Designing a minibinder against a bacterial YbaB/EbfC family nucleoid-associated protein

A methionine near the end of the target's last helix stands out at this site, offering a flexible, greasy surface beside a phenylalanine and a run of alanines. The binder has 87 residues. All structures and shifts in binding described here come from prediction, not measurement.

Target sequence: MFDKLKQLNQIRQLKNELEKESREVEKEGVKVKVNGKMEVLEITLNPELDSLRQGQIIKECINEAMKQIQKAAAEMMFKMQ

Starting binder: MSEVIKIIEELIKEIENNSPEEVIKALKKMIKELSKSDEKMAQIFALVLDTYLKNLEMTDDDKDKEETLKNLAKVLKMMLKKLKKNQ

Computed backbone of the complex, before any changes:
């Protein structure tokens, strides 16, 4: 019984650690920070970019930050091997 | 461990042969199944797959969905290679 409870607690801790992971991506003065729950935590704009370019860069930063989090999750699994 | 290998093989086939919408549906089912498993590695795998599902659910652009699934397939093939080496 304690061994199964220990395993469940370890999985919960790994989930919490992953969800607290964050990645920040900066392109052309725009910064975006995303966590392991795929929540956007912060966006910093570059007021010198026009609206269309700004939107495109924000999208690219979000996609890249999510990709970095996915890589971190996969690395976590490889370490547990 | 054979449960994780079996699901990896199935998911790779889903990605290669089906639309992103069909793959997302299969992914949801596989995550639920893995989360209920007694195997520690299956539950960890469910956490990894969940990051891809959350990304896909935030993405409306079909091109971005396809890129995400391509990256998932690449990771799955690496995982499969490592897991089969240990057999």
């Amino acid at each position: 019984m304690f061994d199964k409870l220990k395993q469940l607690n370890q999985i919960r801790q790994l989930k919490n650690e992953l969800e607290k992971e964050s990645r920040e991506v900066e392109k052309e003065g725009v910064k975006v920070k995303v966590n392991g729950k795929m929540e956007v935590l912060e966006i910093t704009l570059n007021p010198e970019l026009d609206s269309l370019r700004q939107g495109q860069i924000i999208k690219e930063c979000i996609n890249e930050a999510m990709k970095q989090i996915q890589k971190a999750a996969a690395e976590m699994m490889f370490k547990m091997q | 461990m054979s449960e994780v290998i079996k699901i990896i093989e199935e998911l790779i086939k889903e990605i290669e042969n089906n639309s992103p919408e069909e793959v997302i549906k299969a992914l949801k089912k596989m995550i639920k199944e893995l989360s209920k498993s007694d195997e520690k590695m299956a539950q960890i795998f469910a956490l990894v797959l969940d990051t891809y599902l959350k990304n896909l659910e935030m993405t409306d652009d079909d091109k971005d969905k396809e890129e995400t699934l391509k990256n998932l397939a690449k990771v799955l093939k690496m995982m499969l290679k490592k897991l089969k080496k240990n057999q």

That methionine is the target's M77. The binder lays helix 3 across it and the target's I11, L14, M66 and Q70, while helix 4 reaches the target's F78. Nearby binder aspartates pair with the target's K4 and K59. Each candidate changes the best design so far, initially the starting binder, and is compared with it.

The first candidate combines E39Q, F45M and V75A, and predicted binding is reduced. Methionine keeps the phenylalanine's contact with the target's M77, and loop position 39 still skims Q7. The shorter alanine gives up a faint touch on the target's A74, and binder N55 loses its hydrogen bond to Q70. No single change can be blamed.

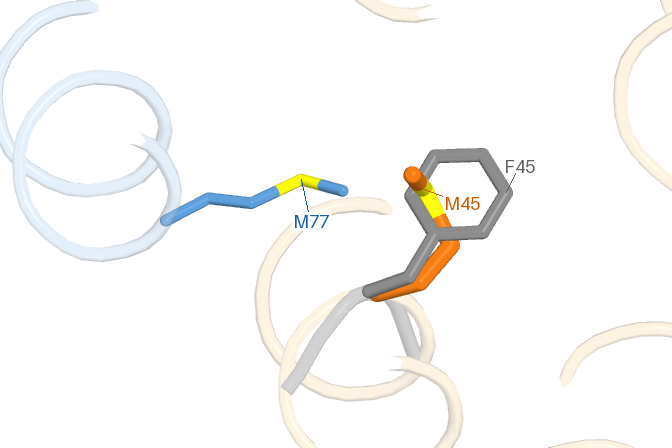
F45M beside the target's M77, with the old side chain gray, the new one orange and target residues blue. The close-ups each come from a single predicted structure, whose polar contacts are dashed; the text counts only contacts that most of the models share.

K40A, Q43H and F45M together also reduce predicted binding. In helix 3, K40 lies against the target's Q7 and hydrogen-bonds to Q10, whereas alanine rests on I11 instead. Histidine loses the hold Q43 has on the target's I11, though M45 stays on M77.

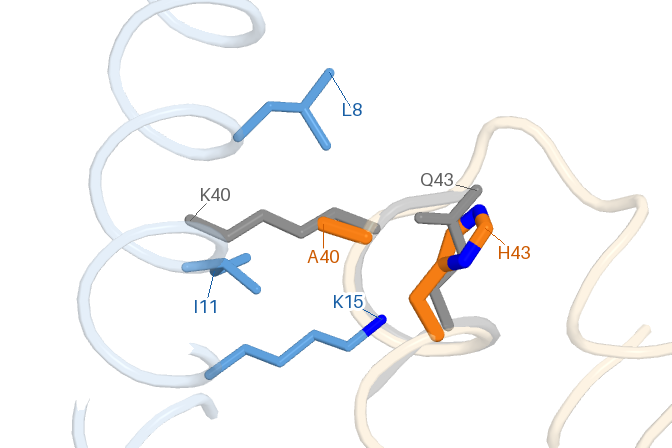
K40A and Q43H near the target's L8, I11 and K15, with the old binder laid onto the new pose.

With L47I, predicted binding is reduced. This helix 3 leucine sits against the target's L14 and K15, while isoleucine only grazes I11, K15 and L18. Branching nearer the backbone may fit less well in this setting.

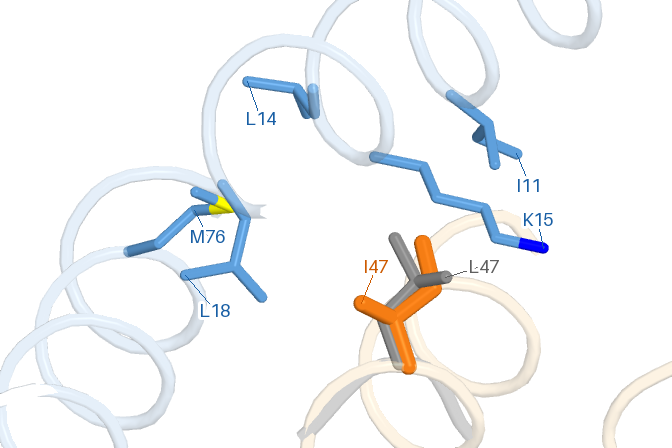
L47I among the target's I11, L14, K15 and L18.

K40A alone reduces predicted binding. Alanine again settles on the target's I11 and cannot replace the lysine's hydrogen bond to Q10, and binder D38 loses its backbone hydrogen bond to Q7. A methyl group seems too short to hold this end of the site.

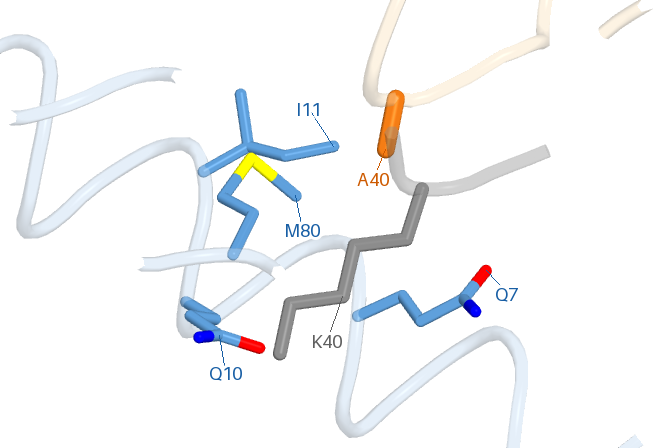
K40A with the target's Q7, Q10, I11 and M80.

Predicted binding is reduced by N71E in helix 4. The asparagine brushes the target's K67, but glutamate finds no lasting partner despite its complementary charge. So small a contact hardly explains the result.

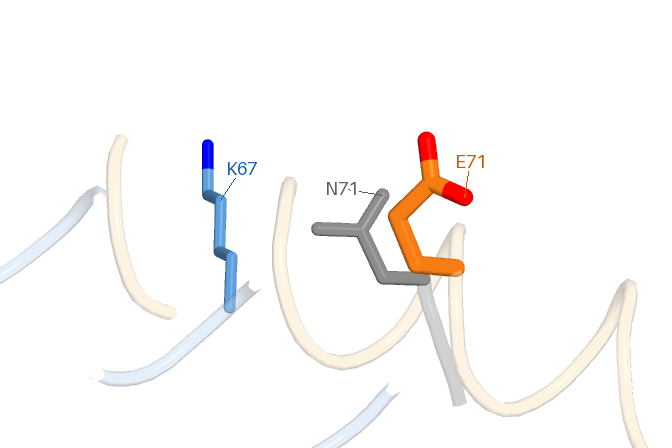
N71E near the target's K67.

K82Q, further along helix 4, greatly reduces predicted binding. The lysine lies on the target's F78, but with glutamine the complex cannot be placed reliably, so the new contacts are unknown. Length and positive charge may both matter beside this aromatic ring.

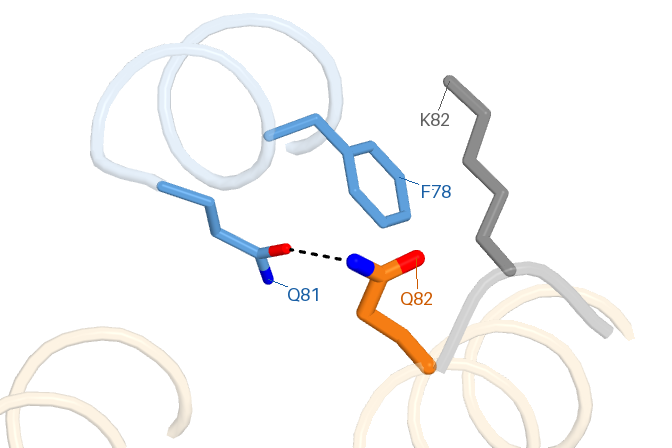
K82Q with the target's F78 and Q81.

The next candidate carries K40L, N55H and N86M, and predicted binding is improved. Histidine retains the asparagine's contact with the target's M66 and hydrogen bond to Q70, and its broader ring also reaches N63 and K67. Leucine trades the hydrogen bond to the target's Q10 for packing across Q7, Q10 and I11, while M86 has no regular partner. Histidine is a plausible contributor, but all three changes go forward together.

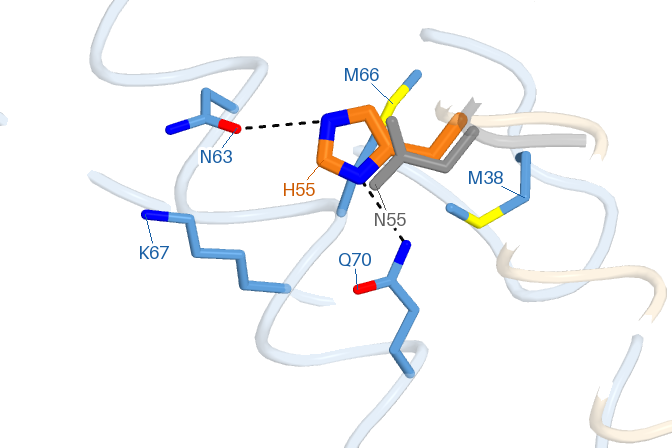
N55H among the target's N63, M66, K67 and Q70.

I44V, F45L and Y52F, all in helix 3, leave predicted binding about unchanged. Valine keeps the target's M77 and M80 but falls short of L14, and leucine only skims M77. Phenylalanine rests on the target's Q70 as tyrosine does, suggesting the hydroxyl is dispensable. These changes are not kept.

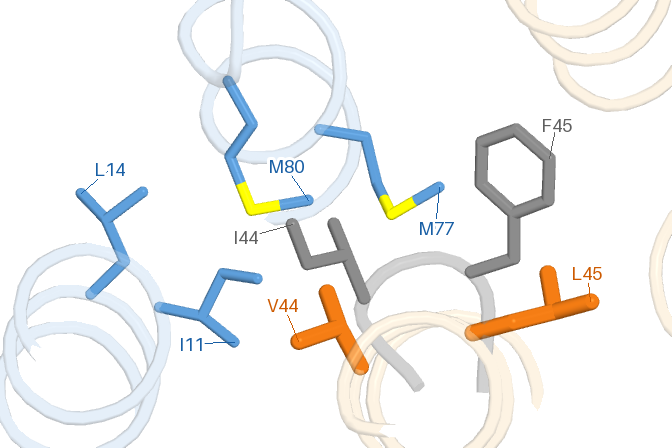
I44V and F45L near the target's L14, M77 and M80.

Reverting with L40K improves predicted binding. Lysine leaves the target's I11 but touches M80 and restores the hydrogen bond to Q10, and binder D64 regains its salt bridge with K59. A long chain with a polar tip seems to suit these glutamines, and the earlier gain probably owed little to leucine. This becomes the best design so far.

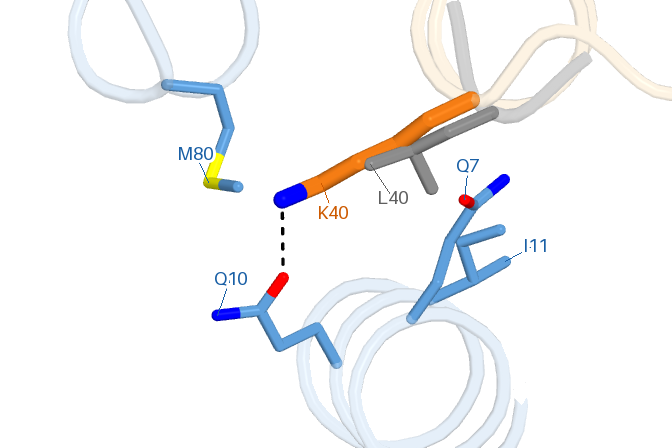
L40K with the target's Q7, Q10, I11 and M80.

When K40L, L47I and Y52M are combined, predicted binding is reduced. Leucine again forfeits the hydrogen bond to the target's Q10, and methionine scarcely meets Q70, where the tyrosine ring rests. Isoleucine adds contact with the target's L14, but binder D61 loses its salt bridge with K59.

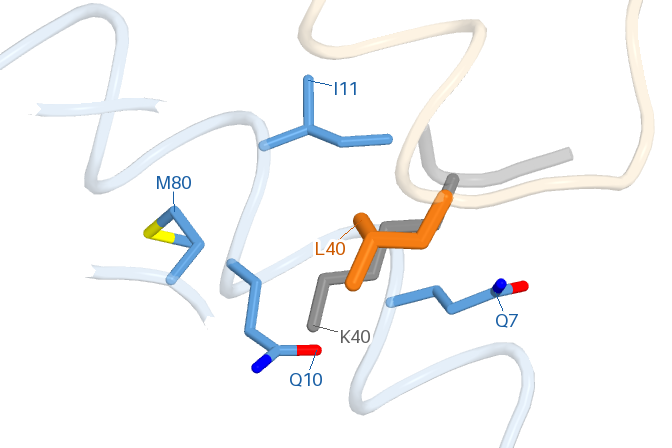
K40L beside the target's Q7, Q10, I11 and M80.

D38Q, F45L and Y52Q bring a large reduction in predicted binding. In the loop before helix 3, glutamine hydrogen-bonds to the target's K4, replacing the aspartate's backbone bond to Q7. Q52 gains a hydrogen bond to the target's Q70, while L45 and binder V48 loosen from M77. The new polar bonds may not repay the lost charge and aromatic packing.

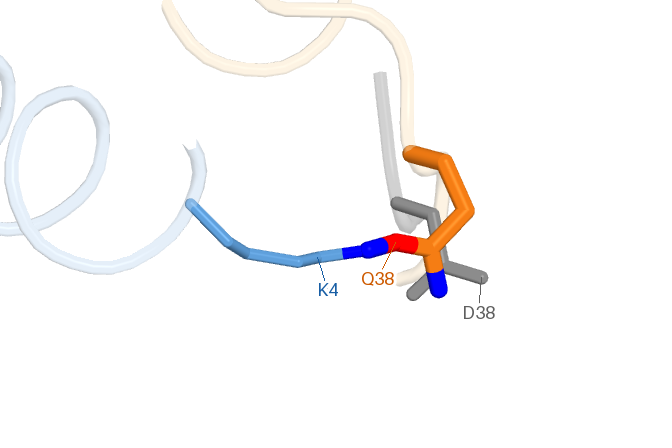
D38Q next to the target's K4.

L47I, now in a design containing H55 and M86, leaves predicted binding essentially unchanged. Contact moves from the target's K15 to L14, apparently an even trade. The cost of this change thus depends on its background, and leucine stays.

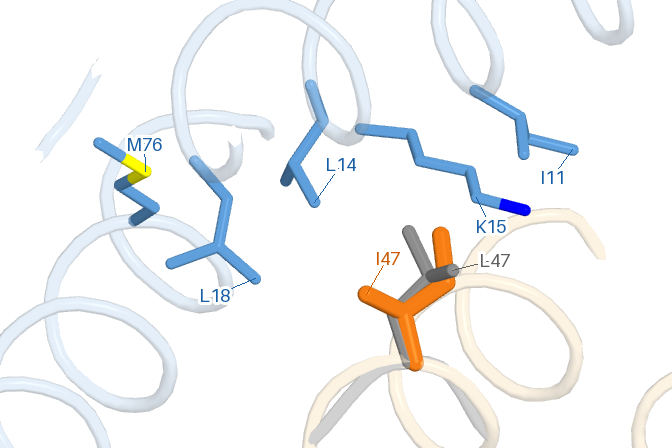
L47I with the target's L14, K15 and neighboring residues.

Predicted binding is sharply reduced by K40N, H55V and N71Y. Asparagine rests on the target's I11, without the lysine's bond to Q10. Valine keeps the target's M66 but cannot make the histidine's hydrogen bonds to N63 and Q70, and tyrosine merely shifts a faint contact from K67 to K71. Losing polar contacts at both ends of helix 3 probably contributes.

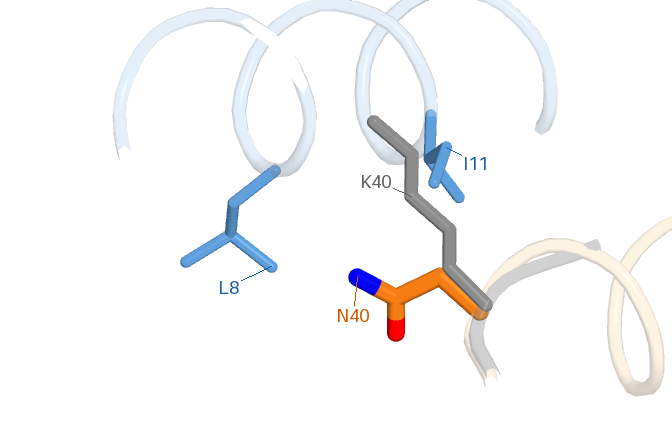
K40N near the target's L8 and I11, with the old binder laid onto the new pose.

E39N leaves predicted binding much as it was. Both side chains only brush the target's Q7, so charge at this loop position seems unimportant. Glutamate is retained.

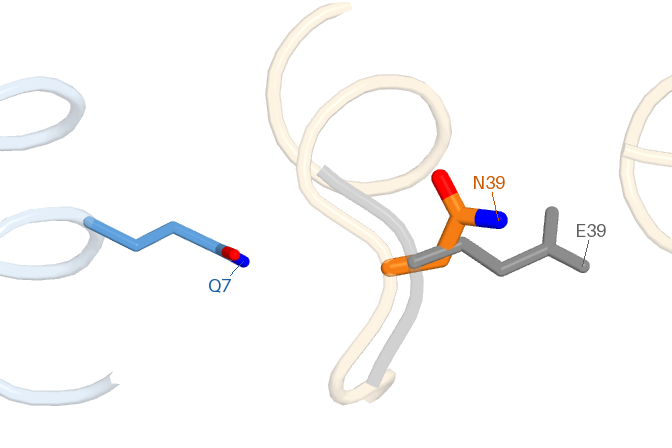
E39N near the target's Q7.

For M41T, V48A and E67Y, predicted binding is reduced. In helix 3, threonine barely reaches the target's M77, which methionine covers, and alanine keeps A73 but loses the valine's contacts with A74 and M77. In helix 4, tyrosine turns a salt bridge with the target's K67 into a hydrogen bond. Thinner nonpolar packing and the lost charge could each matter.

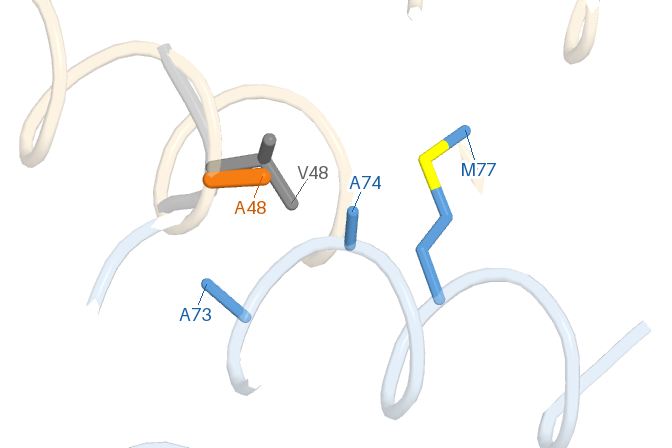
V48A facing the target's A73, A74 and M77.

Reversing a charge with K40E reduces predicted binding. Glutamate lies on the target's L8 and I11 instead of Q7, Q10 and M80, and binder M41 slips off M77. Those nonpolar neighbors are probably poor company for a carboxylate.

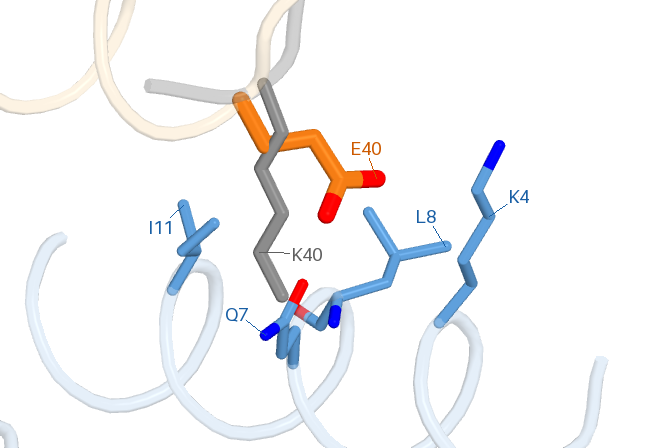
K40E near the target's K4, Q7, L8 and I11, with the old binder laid onto the new pose.

K40L, I44K and K82R together improve predicted binding. K44 keeps the isoleucine's contacts with the target's L14 and M77 and adds hydrogen bonds to the backbone of M77 and K79, where free carbonyls at a helix end could welcome an amine. R82 stays on the target's F78 and gains a salt bridge with E75, while binder L83 and M86 also meet F78. L40 again swaps the bond to the target's Q10 for contact with I11. Since lysine beat leucine there on its own, the other changes are likelier sources of the gain, but neither is isolated. All three are kept.

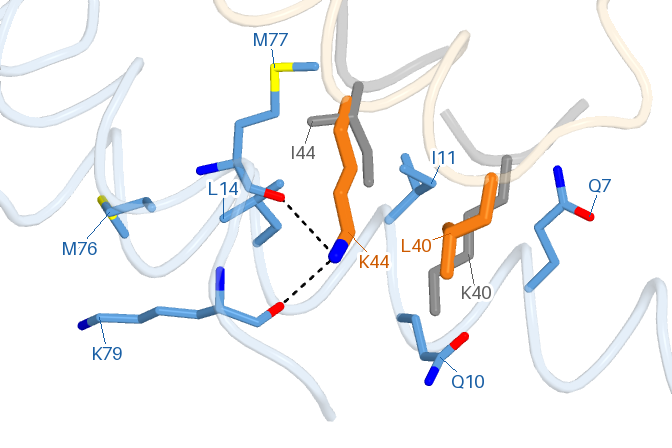
I44K and K40L among the target's Q7, Q10, I11, L14, M77 and K79.

With F45L alone, predicted binding is about unchanged. Leucine meets the target's M77 as phenylalanine does, so a ring appears optional here. Phenylalanine remains.

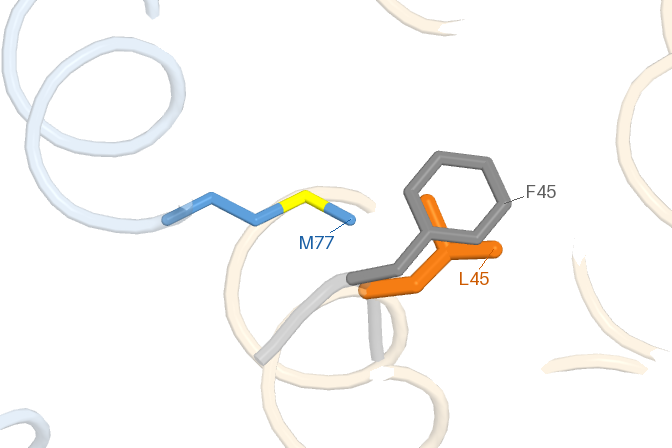
F45L against the target's M77.

L53V makes little difference to predicted binding. Neither side chain at this helix 3 position has sustained contact with the target, and the change is not adopted.

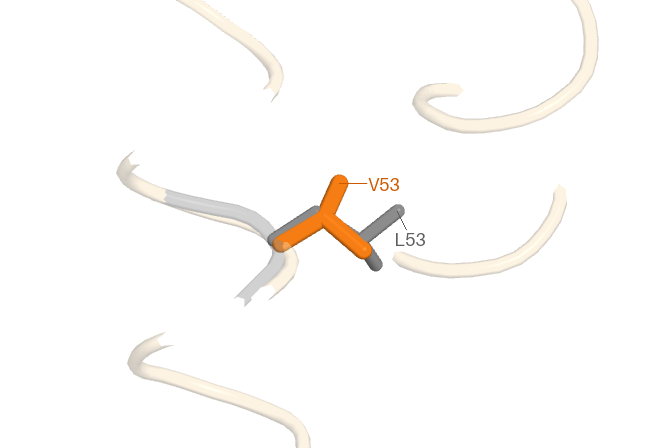
L53V, with no target residue close enough to be drawn.

The best design overall carries K40L, I44K, N55H, K82R and N86M. Its interface is modelled with confidence, and its predicted binding is greatly improved over the start.

Final binder: MSEVIKIIEELIKEIENNSPEEVIKALKKMIKELSKSDELMAQKFALVLDTYLKHLEMTDDDKDKEETLKNLAKVLKMMLKRLKKMQ

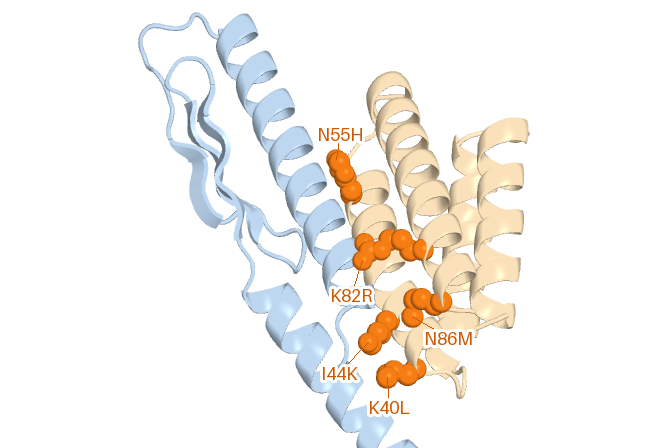
The final complex, with the target pale blue, the binder pale orange and side chains that differ from the start as orange spheres.

The predictions favor a nonpolar face on helix 3 with long, polar side chains around it. Binder M41, V48 and phenylalanine or leucine at 45 cover the target's M77 and nearby alanines, L47 meets L14 and K15, and an aromatic ring at 52 rests on Q70. Binder position 40 does best with a long side chain, with lysine ahead of leucine in the only direct comparison.

Though each arrived with other changes, the favored design has lysine at 44 to reach the target's backbone near M77, histidine at 55 to bond with N63 and Q70, and arginine at 82 to span F78 and E75. It keeps binder D38, D61 and D64 opposite the target's K4 and K59. Binder positions 39 and 53 tolerate the changes tried.

The predictions argue against alanine or glutamate at binder position 40, glutamate at 71 and, with an uncertain structure, glutamine at 82. Combinations that shrink both 41 and 48, remove the ring at 52 or put valine at 55 are also best avoided.